Researcher: The surface this binder covers is mostly loops, including a glycine-rich stretch beside a phenylalanine, along with the end of a neighbouring helix. It belongs to 3'(2'),5'-bisphosphate nucleotidase from leotiomyceta.

The target sequence is: MEYTGPYAKELEIACLTVQRAAILTKKLIQAVDKGSFDKQDDTPVTISDFGAQSLIIAAIHRHFPDDDIVGEEDSKTLRAEPELLERTWDLVSSTRLEDDESEKLLSAPSSKDEMLHLIDLGAQGSCKPKGRTWVLDPVDGTATFMRGQQYAVCLGLVEDGKQIIGVTGCPNLNLEFGGIQEDLADVAGRGLMVFAVAGEGAWTRPMGGGSLVPATKIQPVEQITDPKDIRFVDCKSATSSNYELNERLAASLGAPWPPAADLWSAQLRYIAIAVGGCNVLIKIPRKASYRSKVWDHVGGMLIVEELGLTVSDLEGKPVDLTLGRTLSGCEGMIIAPTSIHGRLVEAVKQIK

The starting design, a 93-residue minibinder, is: MSSKEKLELYVEAIAKSYKYRLRLSKKIRKELAKKALKKMEKLIDEIAGNSKEGKELKRLLKRFFKLAIRNKKKDFEEKARIIKEIQKVLKKF

Structure prediction before any mutation:
Amino acid sequence: MEYTGPYAKELEIACLTVQRAAILTKKLIQAVDKGSFDKQDDTPVTISDFGAQSLIIAAIHRHFPDDDIVGEEDSKTLRAEPELLERTWDLVSSTRLEDDESEKLLSAPSSKDEMLHLIDLGAQGSCKPKGRTWVLDPVDGTATFMRGQQYAVCLGLVEDGKQIIGVTGCPNLNLEFGGIQEDLADVAGRGLMVFAVAGEGAWTRPMGGGSLVPATKIQPVEQITDPKDIRFVDCKSATSSNYELNERLAASLGAPWPPAADLWSAQLRYIAIAVGGCNVLIKIPRKASYRSKVWDHVGGMLIVEELGLTVSDLEGKPVDLTLGRTLSGCEGMIIAPTSIHGRLVEAVKQIK
Amino acid sequence: MSSKEKLELYVEAIAKSYKYRLRLSKKIRKELAKKALKKMEKLIDEIAGNSKEGKELKRLLKRFFKLAIRNKKKDFEEKARIIKEIQKVLKKF
Repeated sequence: MEYTGPYAKELEIACLTVQRAAILTKKLIQAVDKGSFDKQDDTPVTISDFGAQSLIIAAIHRHFPDDDIVGEEDSKTLRAEPELLERTWDLVSSTRLEDDESEKLLSAPSSKDEMLHLIDLGAQGSCKPKGRTWVLDPVDGTATFMRGQQYAVCLGLVEDGKQIIGVTGCPNLNLEFGGIQEDLADVAGRGLMVFAVAGEGAWTRPMGGGSLVPATKIQPVEQITDPKDIRFVDCKSATSSNYELNERLAASLGAPWPPAADLWSAQLRYIAIAVGGCNVLIKIPRKASYRSKVWDHVGGMLIVEELGLTVSDLEGKPVDLTLGRTLSGCEGMIIAPTSIHGRLVEAVKQIK
Repeated sequence: MSSKEKLELYVEAIAKSYKYRLRLSKKIRKELAKKALKKMEKLIDEIAGNSKEGKELKRLLKRFFKLAIRNKKKDFEEKARIIKEIQKVLKKF
């Protein structure tokens, strides 16, 4: 069943360029998996970050040159390291969709200088009250990328402070054995894409090497009132989030713990809700000063909102996407089915 | 990784996830179950051939994935029981 709703052009370009960026990342993760790089060598993930960002921005900027762009990377490292620049360019210039019509629809950097310029468009942008801003995280989960575990390629559109499109490529994901699991990665495959459009629900498709496979609509999250029906997603090893406090929260509610979905990638925690059978994500910062980056959450938040979840800070306030490159207006996050969200806000207040 | 080690990995994966109901259509859940079962049955053939134990593993896995396709909370206890039986039979190899 194909998507035929509003923002069709934006969505098509976003999905195609995320798929092309995923192809780029798979070239390097497959080389890492075969032992072509030392485990401590972060060159492959560095090349993947820069290459994916340049390919995504090239396609977006060609079609939407007046739209602002926020991405994690800038070009300073590449400008300072000629060998790294050359290797990144070789990968970018050799990466394309296998379908000529789909590739012609996109754009790619025509030179090293253009590649560097395109990367920097993402470093200069800001989420603001008016206008359109694309938000991207070229590789979410760089540590897990290097271990052959799960990672995501992420692109979203914010218009006038509201999320319009979210596209998450999950290149190592398959769901054949149930939920999303960090250590059950399909490095040989091409993975799954999840996307949402505001007011149009959330959707999934297998990723390929060429044109887009038809998407299928995802079932809404079941609304719940009994904490025994909570299914957390979390990350035990995260340094920014207080896993131990969430464990105490679950105990106070009589909710099941530990979570089966233990994922390093922030964006994949949203995917664990969308398709993986989880329904609650709570991020309580270990440090009161910590503020999330917009590219860790934009897109993922829309996907779960379109499935019937409420997204808020720890006080239950909506997330403000008008404050630049960070979620500087919110401490932490509570993501839960609307039917139980308020109860979780109160429970967090009691345990903090 | 040996065929037995791969099968054990997949059994562990379904054991960790059987309470997590996928938010995908029944059509997609059928396709996923078919692919998983095909992969696991191939490993069983490599480990056990046409033995009595290999046939029992395939029967248990077919029952498990039938319940996974149904995707109902009421089936969680039966899924758990089937997983335990799979693990018991798998220890014989």

How do they meet?

Modeller: All structures and binding changes here are computed, not measured. The binder's first two helices gather around target Glu176 and Phe177, while the loop between them lies against the target's Ile273 to Cys278 stretch.

Researcher: What does K19M/L22Y/R23W/F76W do in the first round?

Modeller: It is predicted to bind far worse than the start. In the binder's loop, Arg23 hydrogen-bonds to the backbone of target Ile273, Val275 and Cys278, whereas Trp23 only rests against Val275. Tyr22 keeps target Gly178 but loses Leu22's contacts with Leu175 and Gly276. Met19 gives up a faint contact with target Arg231, which Trp76 in helix 4 now leans on. The lost hydrogen bonds are a likely cost, though no substitution is isolated.

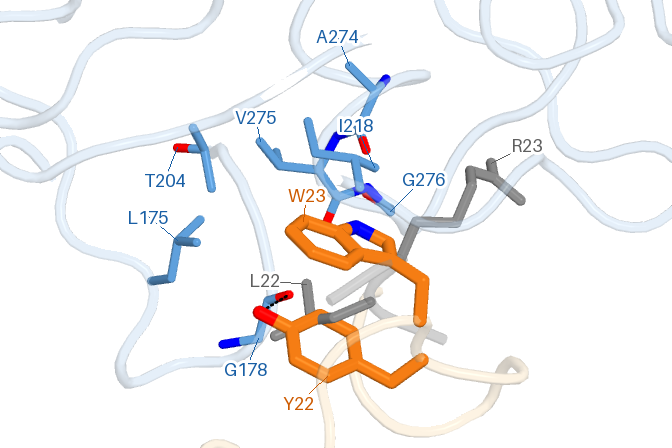
R23W and L22Y near target Leu175, Gly178 and Val275, with old side chains gray, new ones orange and target residues blue. Here and below, any dashes link polar atoms that lie close in one sampled model; the text goes by what most predictions agree on, which may be fewer bonds.

Researcher: What about A36F/K39T, in helix 2?

Modeller: Predicted binding is much worse, and the variant cannot be placed reliably. Binder Ala36 lies against target Glu176 and Phe177, and Lys39 forms a salt bridge with Glu176. A phenyl ring may not fit there, and threonine has neither lysine's charge nor its reach.

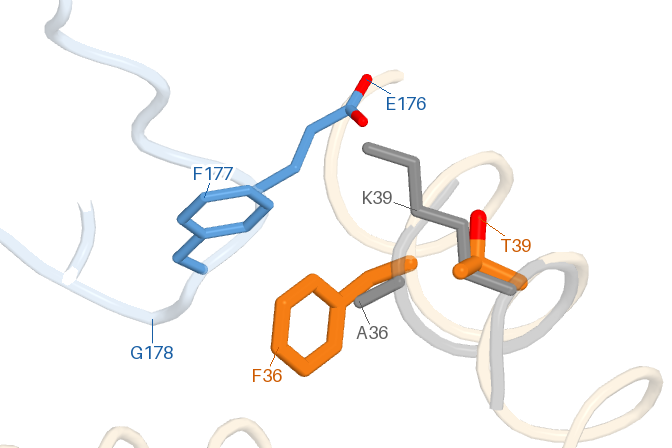
A36F and K39T beside target Glu176, Phe177 and Gly178.

Researcher: How does S17A/Y20W fare?

Modeller: This pair is predicted to bind better and becomes the best design so far. Ala17, in helix 1, loses serine's hydrogen bond to the target Phe177 backbone but stays against Gly178. In the loop, Trp20 gives up tyrosine's bond to the target Ala260 backbone and spreads over Gly179, Ile180, Ala261, Ala272 and Val275 to Gly277. Binder Arg21 and Arg23 gain backbone hydrogen bonds with target Gly276 and Gln219, respectively. The broad indole probably suits this patch of glycines and nonpolar side chains, though Ala17 may share the credit.

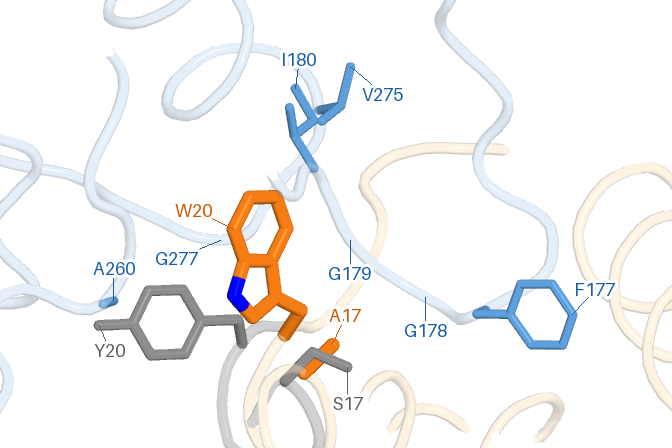
Y20W and S17A with target Phe177 to Ile180, Ala260 and Val275.

Researcher: And Y10E/W20F on that design?

Modeller: It is predicted to bind worse. Glu10, in helix 1, keeps target Phe177 but loses tyrosine's contact with Leu184. The smaller Phe20 no longer reaches target Ile180 or Ala272, and binder Arg21 loses its bond to Gly276. Either substitution could be responsible, since both reduce nonpolar contact.

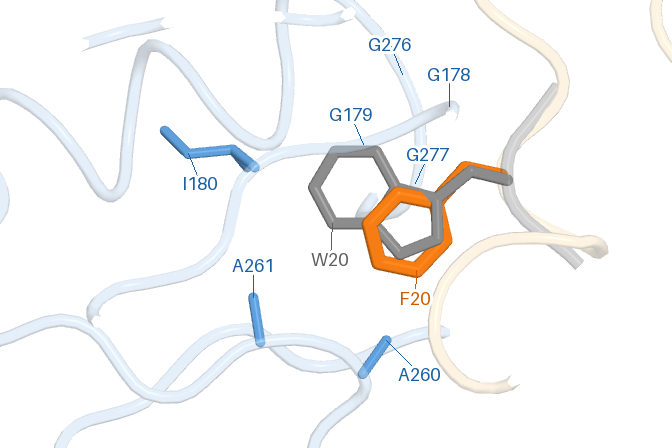
W20F among target Gly179, Ile180, Ala260 and Gly276.

Researcher: What comes of A17F/R29D/L32V/M40S?

Modeller: Far worse predicted binding, with no dependable placement. In the best design so far, Ala17 sits against target Gly178, where a ring may be crowded. In helix 2, Leu32 covers target Leu175 and Glu176, and Met40 meets Phe177, so shortening them plausibly leaves gaps. Binder Arg29 has no lasting contact to lose.

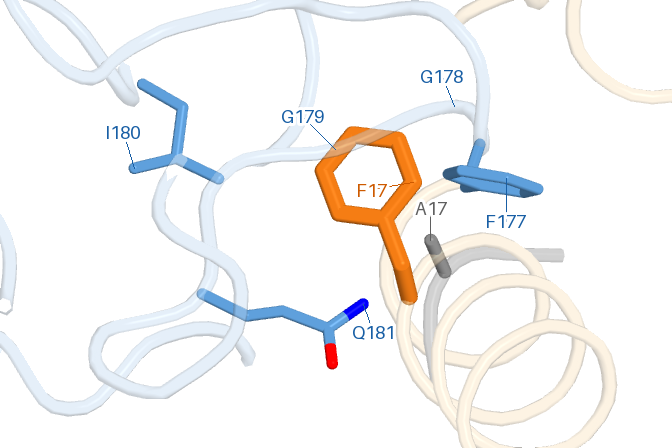
A17F, laid onto the earlier design's pose, near target Phe177 to Gln181.

Researcher: What about A13T/R23V/K39Y/M40W?

Modeller: This variant is also predicted to bind far worse, and its position is uncertain. Valine cannot reproduce the bonds from binder Arg23's side chain to the backbone of target Ile273, Ala274 and Cys278, and Tyr39 cannot form the salt bridge with Glu176. Binder Ala13 and Met40 both touch target Phe177, so enlarging them may add crowding.

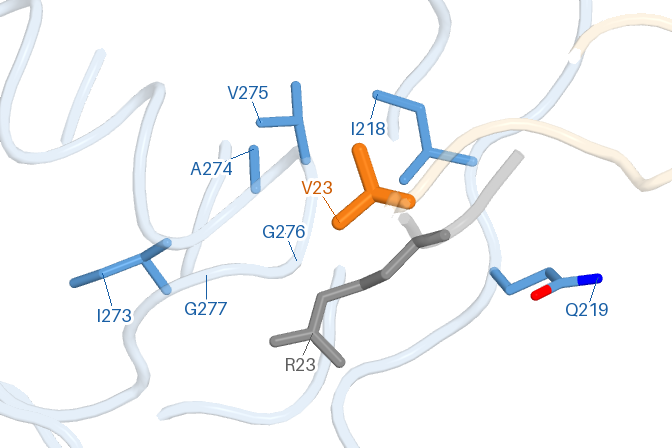
R23V, laid onto the earlier design's pose, near target Gln219 and Ile273 to Gly277.

Researcher: How does L9V/A13F, in helix 1, compare?

Modeller: Predicted binding is about the same, so it is not carried forward. Phe13 keeps the backbone hydrogen bond to target Gln181 and extends over Asp183 and Leu184, while Val9 and binder Tyr10 lose touch with Leu184. The gain and loss may cancel.

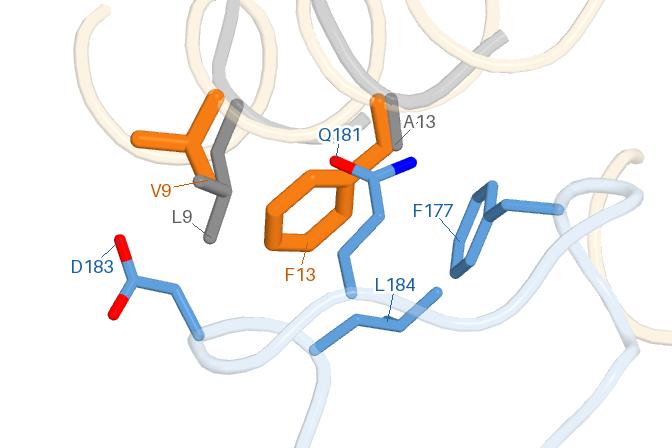
A13F and L9V with target Phe177, Gln181, Asp183 and Leu184.

Researcher: And the round with A13S/R29Q?

Modeller: That design is predicted to bind much worse. Ser13 hydrogen-bonds to target Gln181 and the Phe177 backbone, but alanine's nonpolar contact with Phe177 goes. Binder Lys16 loses target Gln181, and Trp20 loses Ile180 and Ala272. Binder position 29 makes no steady contact either way, so I suspect the polar serine shifts how helix 1 sits. A new hydrogen bond need not repay the packing it disturbs.

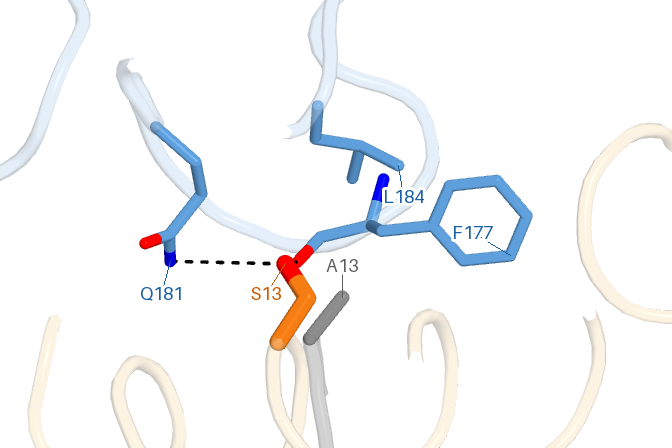
A13S beside target Phe177, Gln181 and Leu184.

Researcher: What happens with L24I/A36R?

Modeller: Binding is predicted to be far worse, and no trustworthy arrangement emerges. Leu24 in the binder's loop only grazes the target, but Ala36 lies directly against target Glu176 and Phe177. Although arginine might seem a good partner for that glutamate, this round and the one with A36F suggest too little room.

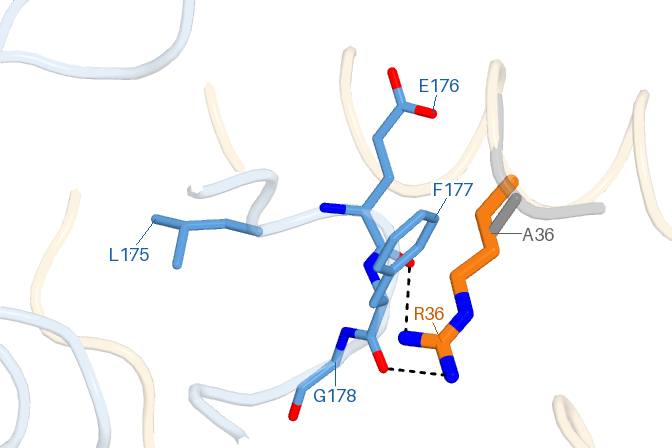
A36R near target Leu175, Glu176 and Phe177.

Researcher: How about I14V/R21E/R23A/A36G?

Modeller: It is expected to bind far worse, with no reliable structure to inspect. Ala23 removes the arginine side chain that bonds to the target backbone. Glu21 puts a negative charge where Arg21 pairs with target Glu222, which could be repulsive. Val14 and Gly36 also trim binder side chains that touch target Phe177.

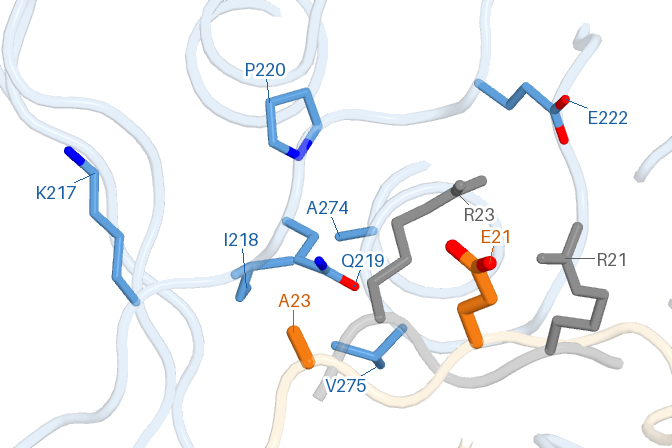
R23A and R21E near target Gln219, Glu222 and Val275.

Researcher: What does K16W/W20Q give?

Modeller: A design predicted to bind much worse. Trp16, in helix 1, touches target Gln181 just as lysine does. Gln20 hydrogen-bonds to the target Ala260 backbone but abandons most of the indole's footprint, including Ile180 and Ala272. The binder loop's backbone bonds to target Gly276 and Gln219 also disappear. This again suggests that position 20 needs a broad nonpolar surface.

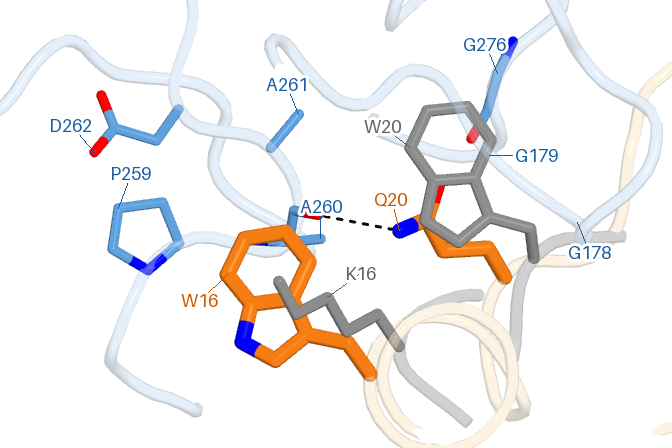
W20Q and K16W with target Gly179, Ala260, Ala261 and Gly276.

Researcher: And I14F/L22A/R23Q/L24R?

Modeller: The prediction is far worse binding, without a credible placement. Ala22 shortens a side chain that meets target Gly178, and Gln23, though polar, lacks arginine's length and charge. Phe14 adds bulk beside target Phe177, and Arg24 adds charge at the interface's edge. Their effects cannot be separated.

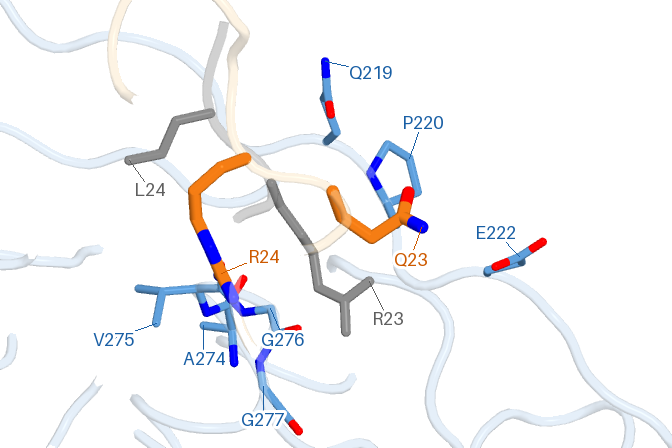
R23Q and L24R, laid onto the earlier design's pose, near target Gln219, Glu222 and Val275.

Researcher: How does L9F/K34R/A36G/K62R fare?

Modeller: It is predicted to bind better, and all four substitutions join the best design so far. Where Leu9 meets only target Leu184, Phe9 also reaches Asp183, and binder Ala13 shifts from Phe177 to Leu184. Gly36 merely brushes target Glu176 and Phe177, while Arg34 in helix 2 and Arg62 in helix 3, like the lysines they replace, make no persistent contact. The wider coverage by Phe9 is the most visible explanation, but it is not isolated.

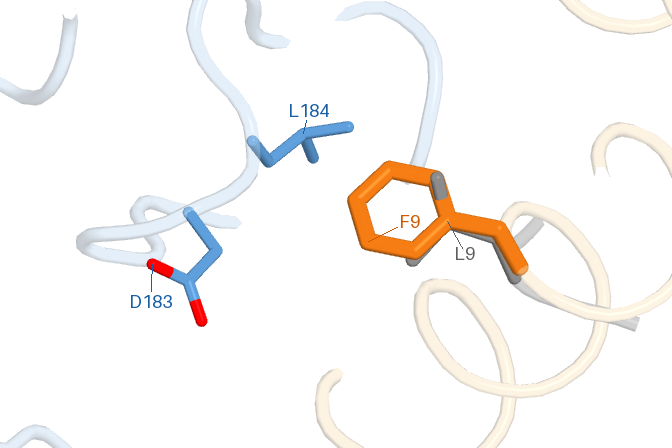
L9F beside target Asp183 and Leu184.

Researcher: What does I14V/R23P/L32Y/K39M do from there?

Modeller: Predicted binding becomes far worse. Pro23 keeps the backbone bond with target Gln219 but loses those to Ile273, Ala274 and Val275, as fits a residue with neither a backbone NH nor a side-chain donor. Met39 touches target Phe177 in place of the salt bridge with Glu176. Binder Val14 and Tyr32 keep their predecessors' partners, so the lost polar contacts are the likelier cause.

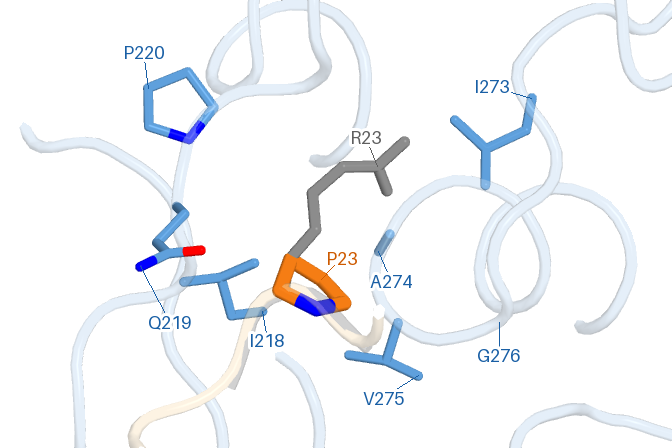
R23P with target Gln219 and Ile273 to Gly276.

Researcher: What about I14L/A17V/L22F/L32R?

Modeller: This too is predicted to bind far worse. Arg32 adds a hydrogen bond to the target Asn174 backbone, and Leu14 and Val17 keep Phe177 and Gly178, respectively. However, Phe22 loses target Val275, binder Trp20 loses Ala272, and Arg21 loses its bond to Gly276. Extra bulk around target Gly178 may displace the binder's loop.

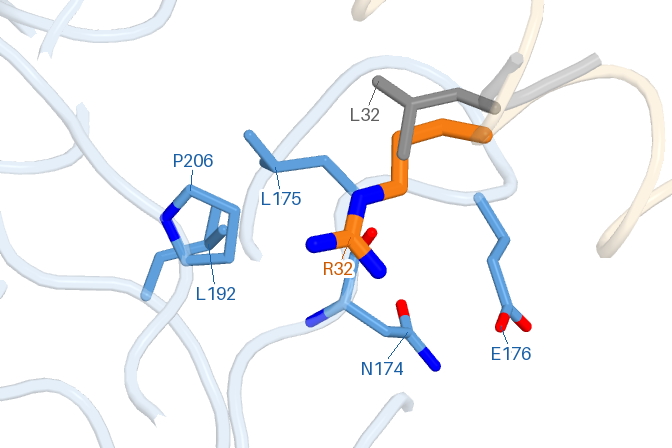
L32R near target Asn174, Leu175 and Glu176.

Researcher: Which design is best overall?

Modeller: The one carrying L9F/S17A/Y20W/K34R/A36G/K62R, which is predicted to bind better than the start and has a confidently modelled interface.

Its sequence is: MSSKEKLEFYVEAIAKAYKWRLRLSKKIRKELARKGLKKMEKLIDEIAGNSKEGKELKRLLRRFFKLAIRNKKKDFEEKARIIKEIQKVLKKF

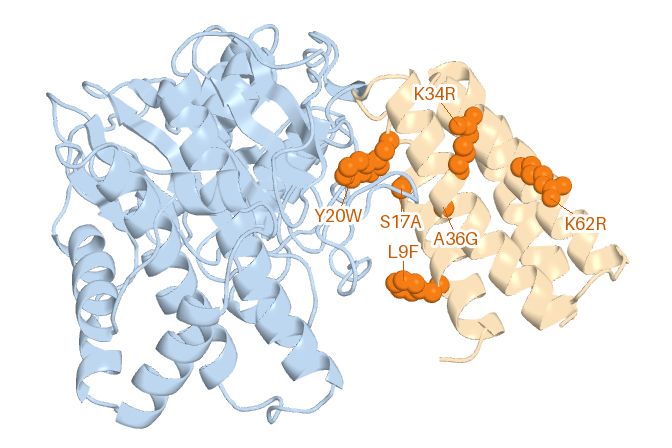
The whole final complex, with the target pale blue, the binder pale orange and side chains that differ from the start as orange spheres.

Researcher: What does this target want from a binder?

Modeller: Substitutions always come in groups here, so individual preferences are inferences. In the binder's loop, the predictions favor tryptophan at 20, covering target Gly179, Ile180 and Ala272, and arginine at 23, bonding to the backbone around Ile273 to Val275. Binder Arg21 adds a backbone bond to target Gly276, and Leu22 fits against Gly178.

On the binder's helices, they favor nonpolar coverage of target Leu184, as with Phe9, and of Phe177, by Tyr10, Ile14 and Met40. They also favor binder Leu32 against target Leu175, Lys39 paired with Glu176, and small residues at 17 and 36. They disfavor replacing Arg23, adding bulk at 17 or 36, and trading nonpolar packing at 13 or 20 for a hydrogen bond.